Editing a minibinder against phosphoglycerate mutase

The target is a phosphoglycerate mutase from Sphingomonadaceae, possibly a single domain of it, and the binder is a 63-residue minibinder. All structures and binding effects here come from computation, with nothing measured.

Target sequence: MATTLLLICIAATASSREGGFPGNGEPLDAAGAREAAGVSLPNRFRGDVHRGPSRAAAETATAMGLLAQEEIALSDLSHGRWTGRSFAEIEAAEPGAMTRWLSDPSKGVPGGETLEQARLRVGAWMDRITARNDAVCAITHPMIVRAALAHALDMPLRSTLSIDVAPLSRTVLSFNRTWRLQSLGLAGESAGS

Starting design: MKEIIELLKIKSGGQDVPDDLSDEAIRKLAIRLLRVLLTGNREPIRKPRFRFNPEEKKYEIVD

Structure prediction before any mutation:
Amino acid sequence: MATTLLLICIAATASSREGGFPGNGEPLDAAGAREAAGVSLPNRFRGDVHRGPSRAAAETATAMGLLAQEEIALSDLSHGRWTGRSFAEIEAAEPGAMTRWLSDPSKGVPGGETLEQARLRVGAWMDRITARNDAVCAITHPMIVRAALAHALDMPLRSTLSIDVAPLSRTVLSFNRTWRLQSLGLAGESAGS
Amino acid sequence: MKEIIELLKIKSGGQDVPDDLSDEAIRKLAIRLLRVLLTGNREPIRKPRFRFNPEEKKYEIVD
């Protein structure tokens, strides 16, 4: 018996276009909503859908025609005092702070959540869903997809920064005694096997 | 610091990224990387161009 987890990255927002840390209330942009409406999932993934609590995650699910229940474990990484600010605003106010975060992300975004904290909460949720022995879909954020991969593959979080997670990309993980990565899909690809 | 330069080389598709980058060039490139990490890799990363500054003995990014 195996559990299959399909991770869907949220569709594009204005912050993804302008460069910044979105707040939980930021909607999809118009192009992002259109792209989400064009994504089709195999029927087996449509019956048990979870999403992060953000407006972008909710709108992604709605645009894809999915009924998703809110799951706090799938929340985006907390960005602390950088939440809702553009990269340009942060660099002007705190020169070099984002560079230091990238070189040592173990300390987390100031006032926010560390990547390790996100891995632990996402990992605990992943391990709980293994009891379902069925297909589960989760709509979440790029850094949370990376946290899930780090948990599933027991890999250093730093290594996951080398994995690109595009809007609406799909990641398929399976659990049969251990987690395995089955596929990584680029945005806009068919939701095949 | 070396880890960021190596990550930038990977994200630029193996393009030559000088080891002797100025601190400002590193910060500008790190912001480009952060944009890709947080927003996904939907748009191609534009290849940066570099110019050597002989006074500082460092490469600067030129857009």

The starting design meets the target with two helices and a loop. Its second helix lays Ile31, Leu34 and Leu38 against a hydrophobic patch formed by target Phe21, Phe87, Met98, Trp101 and Leu102. Its first helix rests near target Thr99, Ser103 and Arg158. Salt bridges join binder Lys11, Arg27 and Arg42 to target Asp164, Glu91 and Glu35, respectively. Each design below edits the current lead, the best binder predicted so far.

The first edit is Ile31Leu, in the second helix, where isoleucine touches target Phe87, Glu91 and Met98. The likely effect is that binding gets neither stronger nor weaker. Leucine keeps Phe87 and Met98 but loses Glu91, so either isomer seems to cover the hydrophobic surface adequately. The starting design remains the current lead.

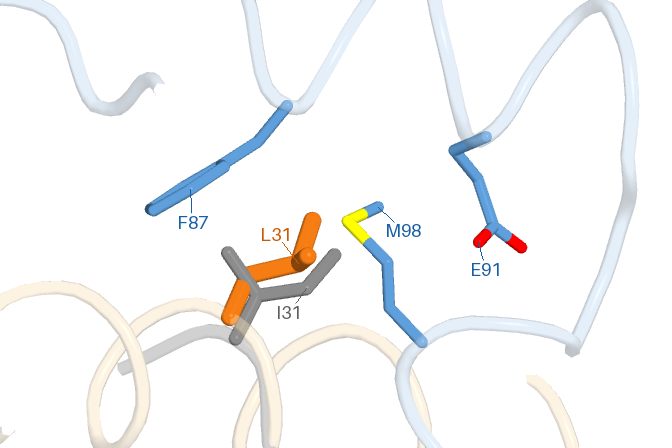
Ile31Leu beside target Phe87, Glu91 and Met98, with the old side chain gray, the new one orange and target residues blue. These views use one predicted model apiece and draw its polar contacts as dashes; the text counts only contacts that most of the models share.

Arg35Tyr replaces a second-helix arginine that hydrogen-bonds to the backbone of target Arg17 and Glu18. The edit presumably makes the binder superior to the current lead. Tyrosine lies against target Ser16 and Gly19, while binder Arg42 loses its salt bridge to target Glu35. A flat ring may suit the exposed backbone around glycine better than a flexible cation beside target Arg17 does. Tyr35 is carried forward.

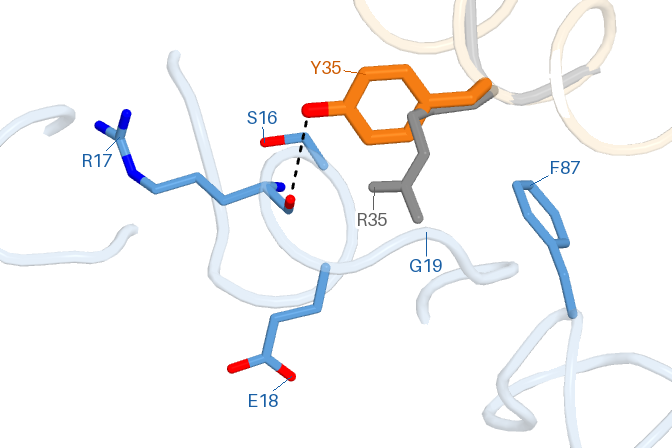
Arg35Tyr with target Ser16, Arg17, Glu18, Gly19 and Phe87.

The next design combines Leu21Phe, Ile31Leu and Leu34Phe. Loop residue Leu21 has no lasting target contact, Ile31 touches target Phe87, Glu91 and Met98, and Leu34 sits among target Phe87, Met98, Trp101 and Leu102. Applied to the current lead, the set is predicted to favor binding. Binder Phe21 stays off the target and Leu31 keeps the same neighbors, while Phe34 extends its reach to target Phe21 and Trp82. Fuller occupation of this aromatic pocket is a plausible reason, though the design cannot apportion credit. All three edits are kept.

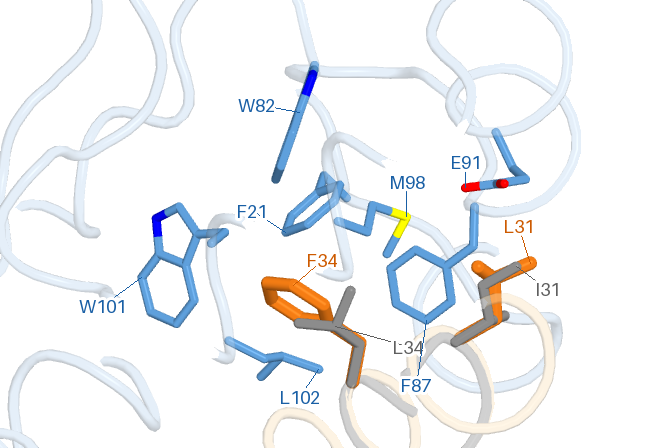
Leu34Phe and Ile31Leu with target Phe21, Trp82, Phe87, Glu91, Met98, Trp101 and Leu102.

Asp23Glu lengthens an acidic second-helix residue that makes no persistent contact with the target. The variant looks like neither a better nor a worse binder than the current lead in the model. Glutamate also stays clear of the target and has the same charge, which probably explains the indifference. Asp23 stays.

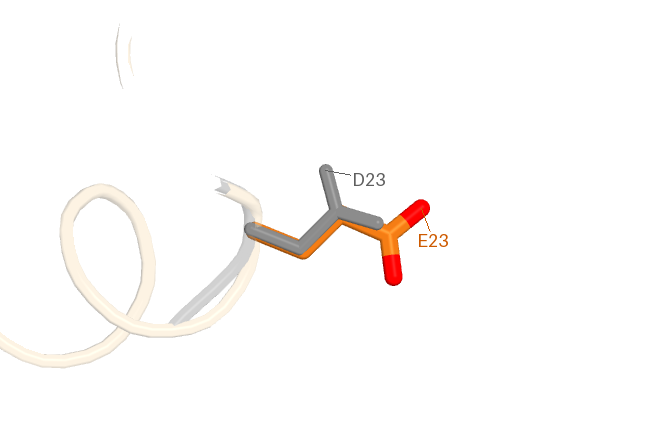
Asp23Glu, with no target residue near enough to draw.

Pro48Leu changes a loop proline that also lies away from the interface. The variant's predicted affinity for the target increases. Leucine makes no lasting target contact either, so the contacts do not explain the result. Leu48 joins the current lead.

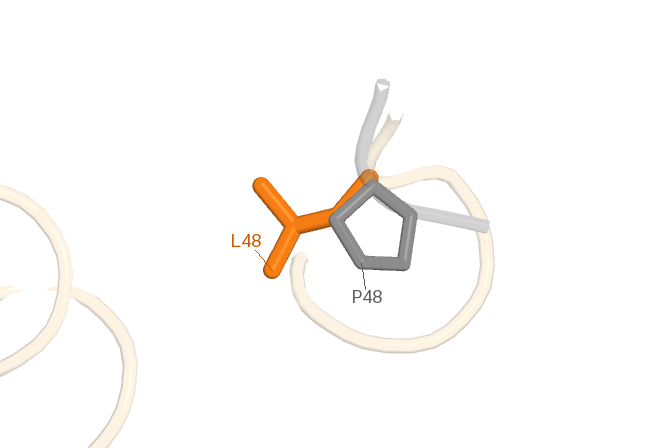
Pro48Leu, with no target residue within drawing range.

Glu3Thr, Leu31Val and Tyr35Thr come together. In the first helix, Glu3 touches target Ser103 and Arg158. Leu31 meets target Phe87, Glu91 and Met98, and Tyr35 now lies on target Gly19 and Phe87. This variant is predicted to be a far worse binder than the current lead. Thr3 loses Arg158, Val31 loses Glu91, and Thr35 only grazes its neighbors. The shorter side chains probably cover less surface, and their beta branching suits helices poorly, but no single edit can be blamed. None is kept.

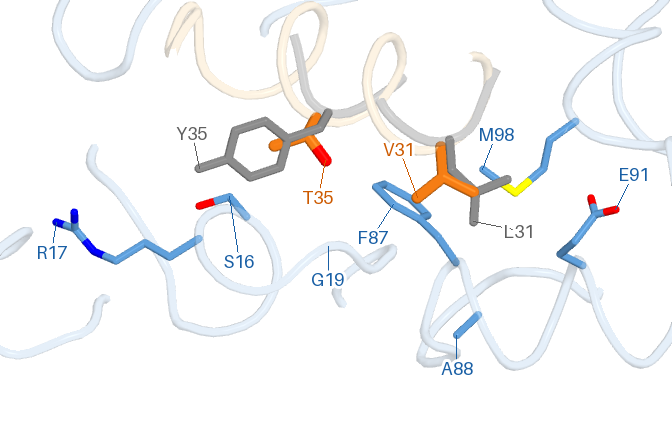
Leu31Val and Tyr35Thr with target Ser16, Arg17, Gly19, Phe87, Ala88, Glu91 and Met98.

Lys11Arg alters a first-helix lysine that forms a salt bridge with target Asp164 and hydrogen-bonds to the backbone of target Leu161 and Ser162, close to the positive target Arg146. The likely effect is that binding gets weaker. Arginine keeps Asp164 and Leu161 but loses Ser162. The backbone hydrogen bond from binder Gly40 to target Val165 also disappears, as does the bridge from binder Arg42 to Asp164. The broad guanidinium may fit this polar cluster less well than a compact amine. Lys11 stays.

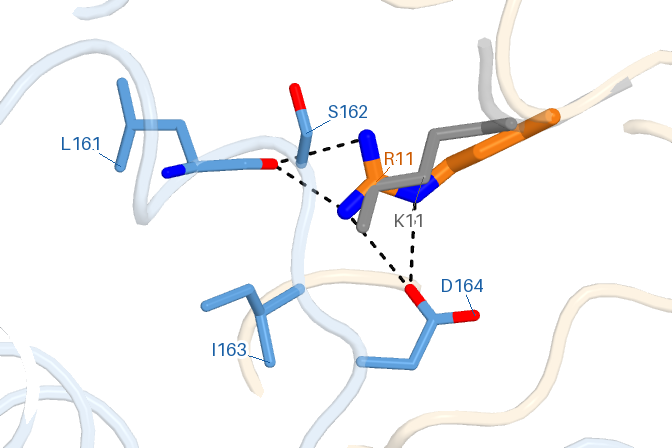
Lys11Arg with target Leu161, Ser162, Ile163 and Asp164.

Arg42Lys changes the loop arginine that now leans against target Asp164 and pairs with its charge. For binding, the edit presumably leaves the binder on par with the current lead. Lysine gives up the packing but preserves the salt bridge, suggesting that either cation serves here. Arg42 is retained.

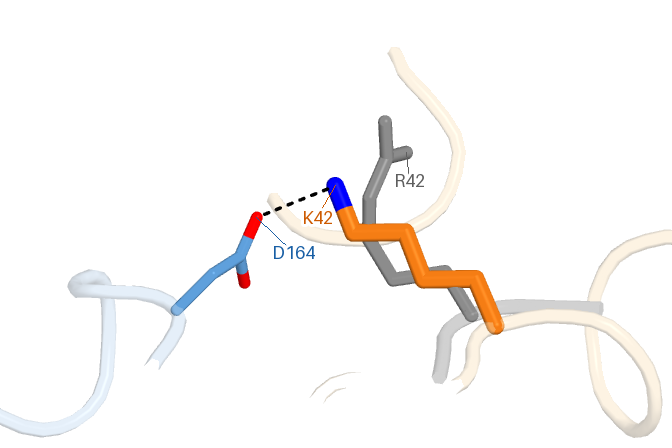
Arg42Lys with target Asp164.

Next come Ile4Thr, Ile10Leu and Leu33Tyr. In the first helix, Ile4 rests on target Thr99 and Leu102, and Ile10 on target Ser162. Leu33, in the second, just brushes target Leu102. Together the edits are predicted to disfavor binding strongly. Tyr33 gains contact with Leu102 and a hydrogen bond to the backbone of target Leu161, but Thr4 makes only glancing contact and Leu10 leaves the target. Binder Glu3 and Leu7 lose contacts too, so the first helix may be poorly seated, though the responsible edit is unclear. All three are dropped.

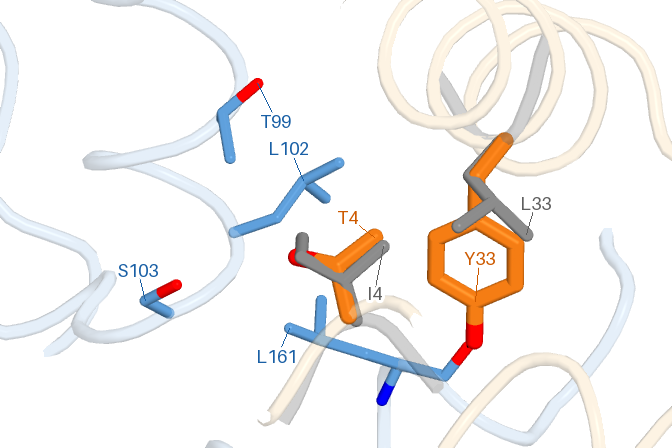
Ile4Thr and Leu33Tyr with target Thr99, Leu102, Ser103 and Leu161.

Tyr35Phe removes the hydroxyl from the ring lying on target Gly19 and Phe87. The variant looks like an equally good binder in the prediction. Phenylalanine keeps the same contacts, implying that the ring matters and the hydroxyl adds little. The current lead keeps Tyr35.

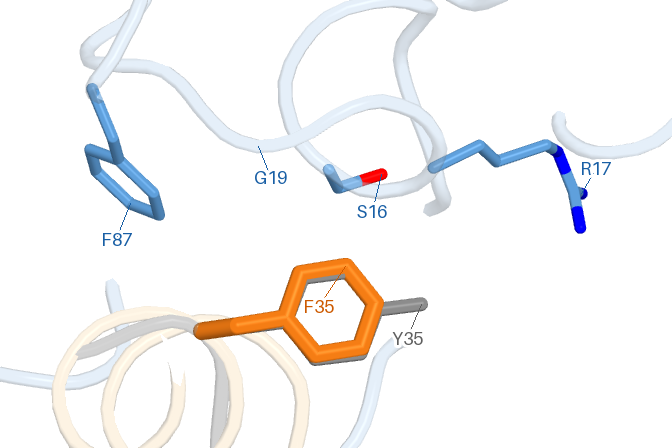
Tyr35Phe with target Ser16, Arg17, Gly19 and Phe87.

Phe34Glu replaces the ring enclosed by target Phe21, Trp82, Phe87, Met98, Trp101 and Leu102. Predicted affinity decreases sharply. The model no longer places the binder reliably, so no new contacts can be described. Losing the ring and burying a charge among nonpolar residues would both be expected to cost heavily. Phe34 stays.

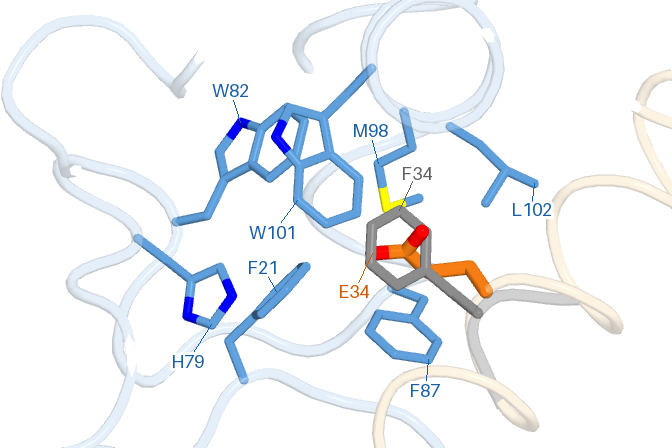
Phe34Glu with target Phe21, His79, Trp82, Phe87, Met98, Trp101 and Leu102.

Ile26Met, Arg27Gln and Phe34Tyr all fall in the second helix. Ile26 skims target Thr99, Arg27 touches target Gly96 and forms a salt bridge with target Glu91, and Phe34 fills the aromatic pocket. The variant is computed to be a much worse binder than the current lead. Met26 remains peripheral, and Gln27 keeps its neighbors without the salt bridge. Tyr34 hydrogen-bonds to target His79 and touches target Met143 but loses Trp82. Its hydroxyl may sit poorly in the pocket despite that bond, although the edits are not separated. None is adopted.

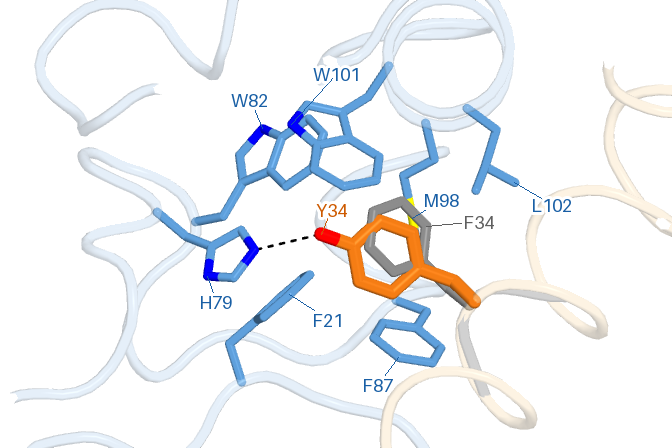
Phe34Tyr with target Phe21, His79, Trp82, Phe87, Met98, Trp101 and Leu102.

Arg27Asn shortens and neutralizes the residue that touches target Gly96 and pairs with target Glu91. The likely effect is that binding stays about the same. Asparagine hydrogen-bonds to target Glu91 and Thr99, which may compensate for the lost bridge. Missing charge alone therefore seems an unlikely explanation for the previous design's result. Arg27 remains.

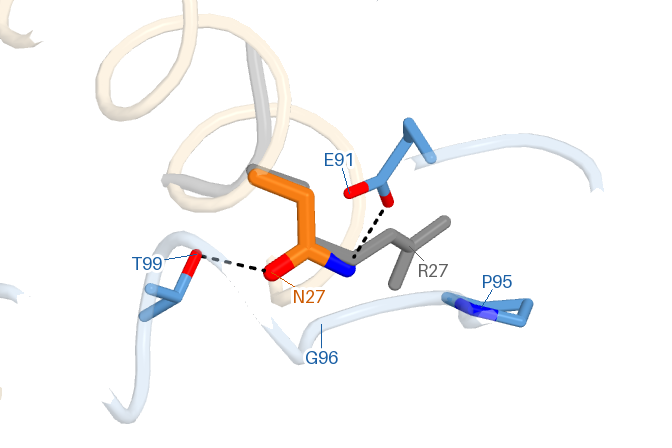
Arg27Asn with target Glu91, Pro95, Gly96 and Thr99.

Val36Glu changes a second-helix valine in only light contact with target Asp164. The edit presumably makes the binder inferior to the current lead. Glutamate puts a negative charge beside Asp164, and the hydrogen bonds from binder Lys11 to target Ser162 and from binder Gly40 to target Val165 are lost. Repulsion probably unsettles this polar cluster. Val36 stays.

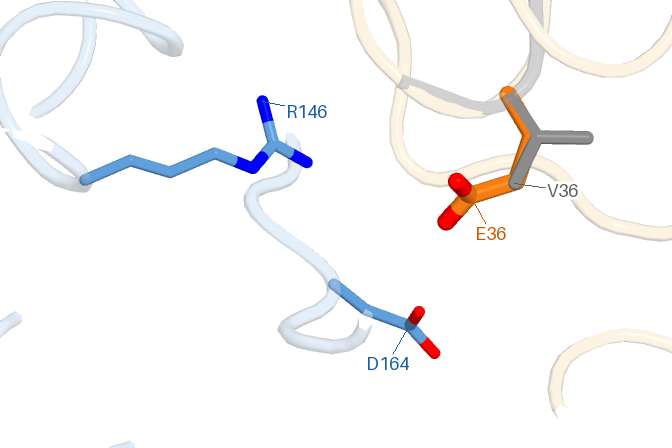
Val36Glu with target Arg146 and Asp164.

Leu37Tyr enlarges a second-helix residue that nestles against target Met143, Arg146 and Leu161, with its backbone hydrogen-bonded to Arg146. The edit is predicted to disfavor binding strongly. Tyrosine keeps the backbone bond but trades Met143 for target Leu102. The long, rigid side chain probably cannot follow the recess that leucine fits. Leu37 stays.

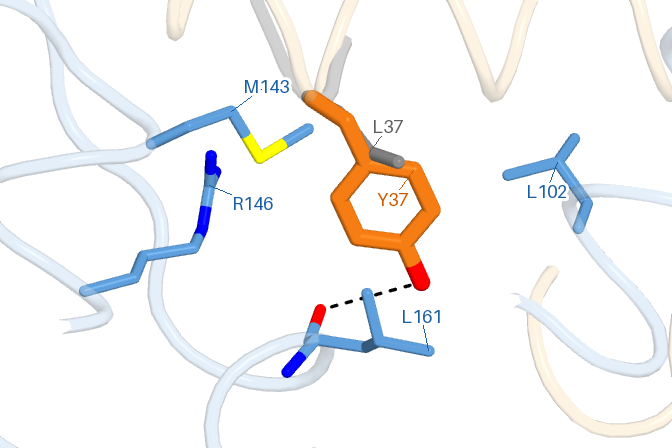
Leu37Tyr with target Leu102, Met143, Arg146 and Leu161.

Leu29Gly, Phe34Leu and Leu37Met are combined in the second helix. Leu29 has no sustained target contact, Phe34 occupies the aromatic pocket, and Leu37 meets target Met143, Arg146 and Leu161. The modelled variant looks like a far worse binder than the current lead. Leu34 loses target Phe21 and Trp82, Met37 adds target Trp101 and Leu102, and Gly29 stays off the target. An underfilled pocket and a helix loosened by glycine could both contribute, but neither is isolated. The edits are discarded.

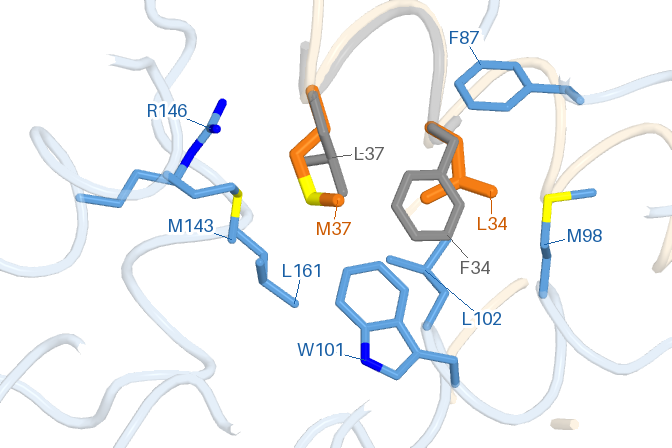
Phe34Leu and Leu37Met with target Phe87, Met98, Trp101, Leu102, Met143, Arg146 and Leu161.

The best design overall carries Leu21Phe, Ile31Leu, Leu34Phe, Arg35Tyr and Pro48Leu. It is predicted to bind far better than the start, and its interface is modelled with confidence.

Final design: MKEIIELLKIKSGGQDVPDDFSDEAIRKLALRLFYVLLTGNREPIRKLRFRFNPEEKKYEIVD

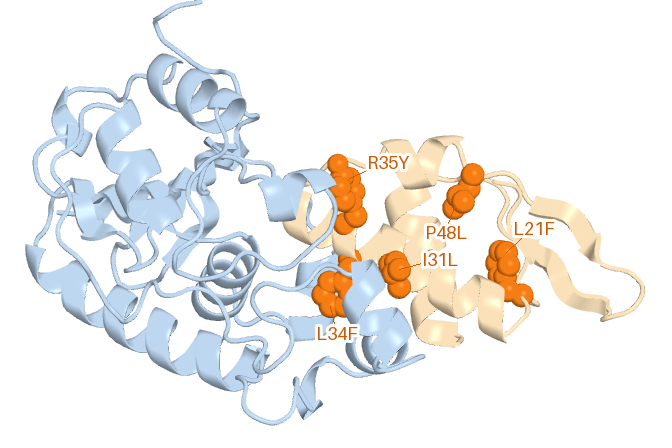
The final complex, with the target pale blue, the binder pale orange and side chains that differ from the start as orange spheres.

The predictions favor a hydrophobic second helix, with phenylalanine at binder position 34 in the target's aromatic pocket, leucine at 37 against target Met143 and Leu161, and either tyrosine or phenylalanine at 35 over target Gly19 and Phe87. Leucine or isoleucine serves at 31. Binder Leu38 and first-helix Ile4 and Ile10 extend the contact surface, though none is tested alone. Around target Asp164, the predictions favor lysine at binder position 11 and accept either arginine or lysine at 42. Position 27 takes arginine or asparagine, and leucine at 48 helps for reasons the contacts do not reveal.

The predictions argue against an acid at binder position 34 or 36, tyrosine at 37 and arginine at 11. Tyrosine at 34 and small side chains at 4, 31 or 35 also warrant caution, though that evidence comes only from combined edits.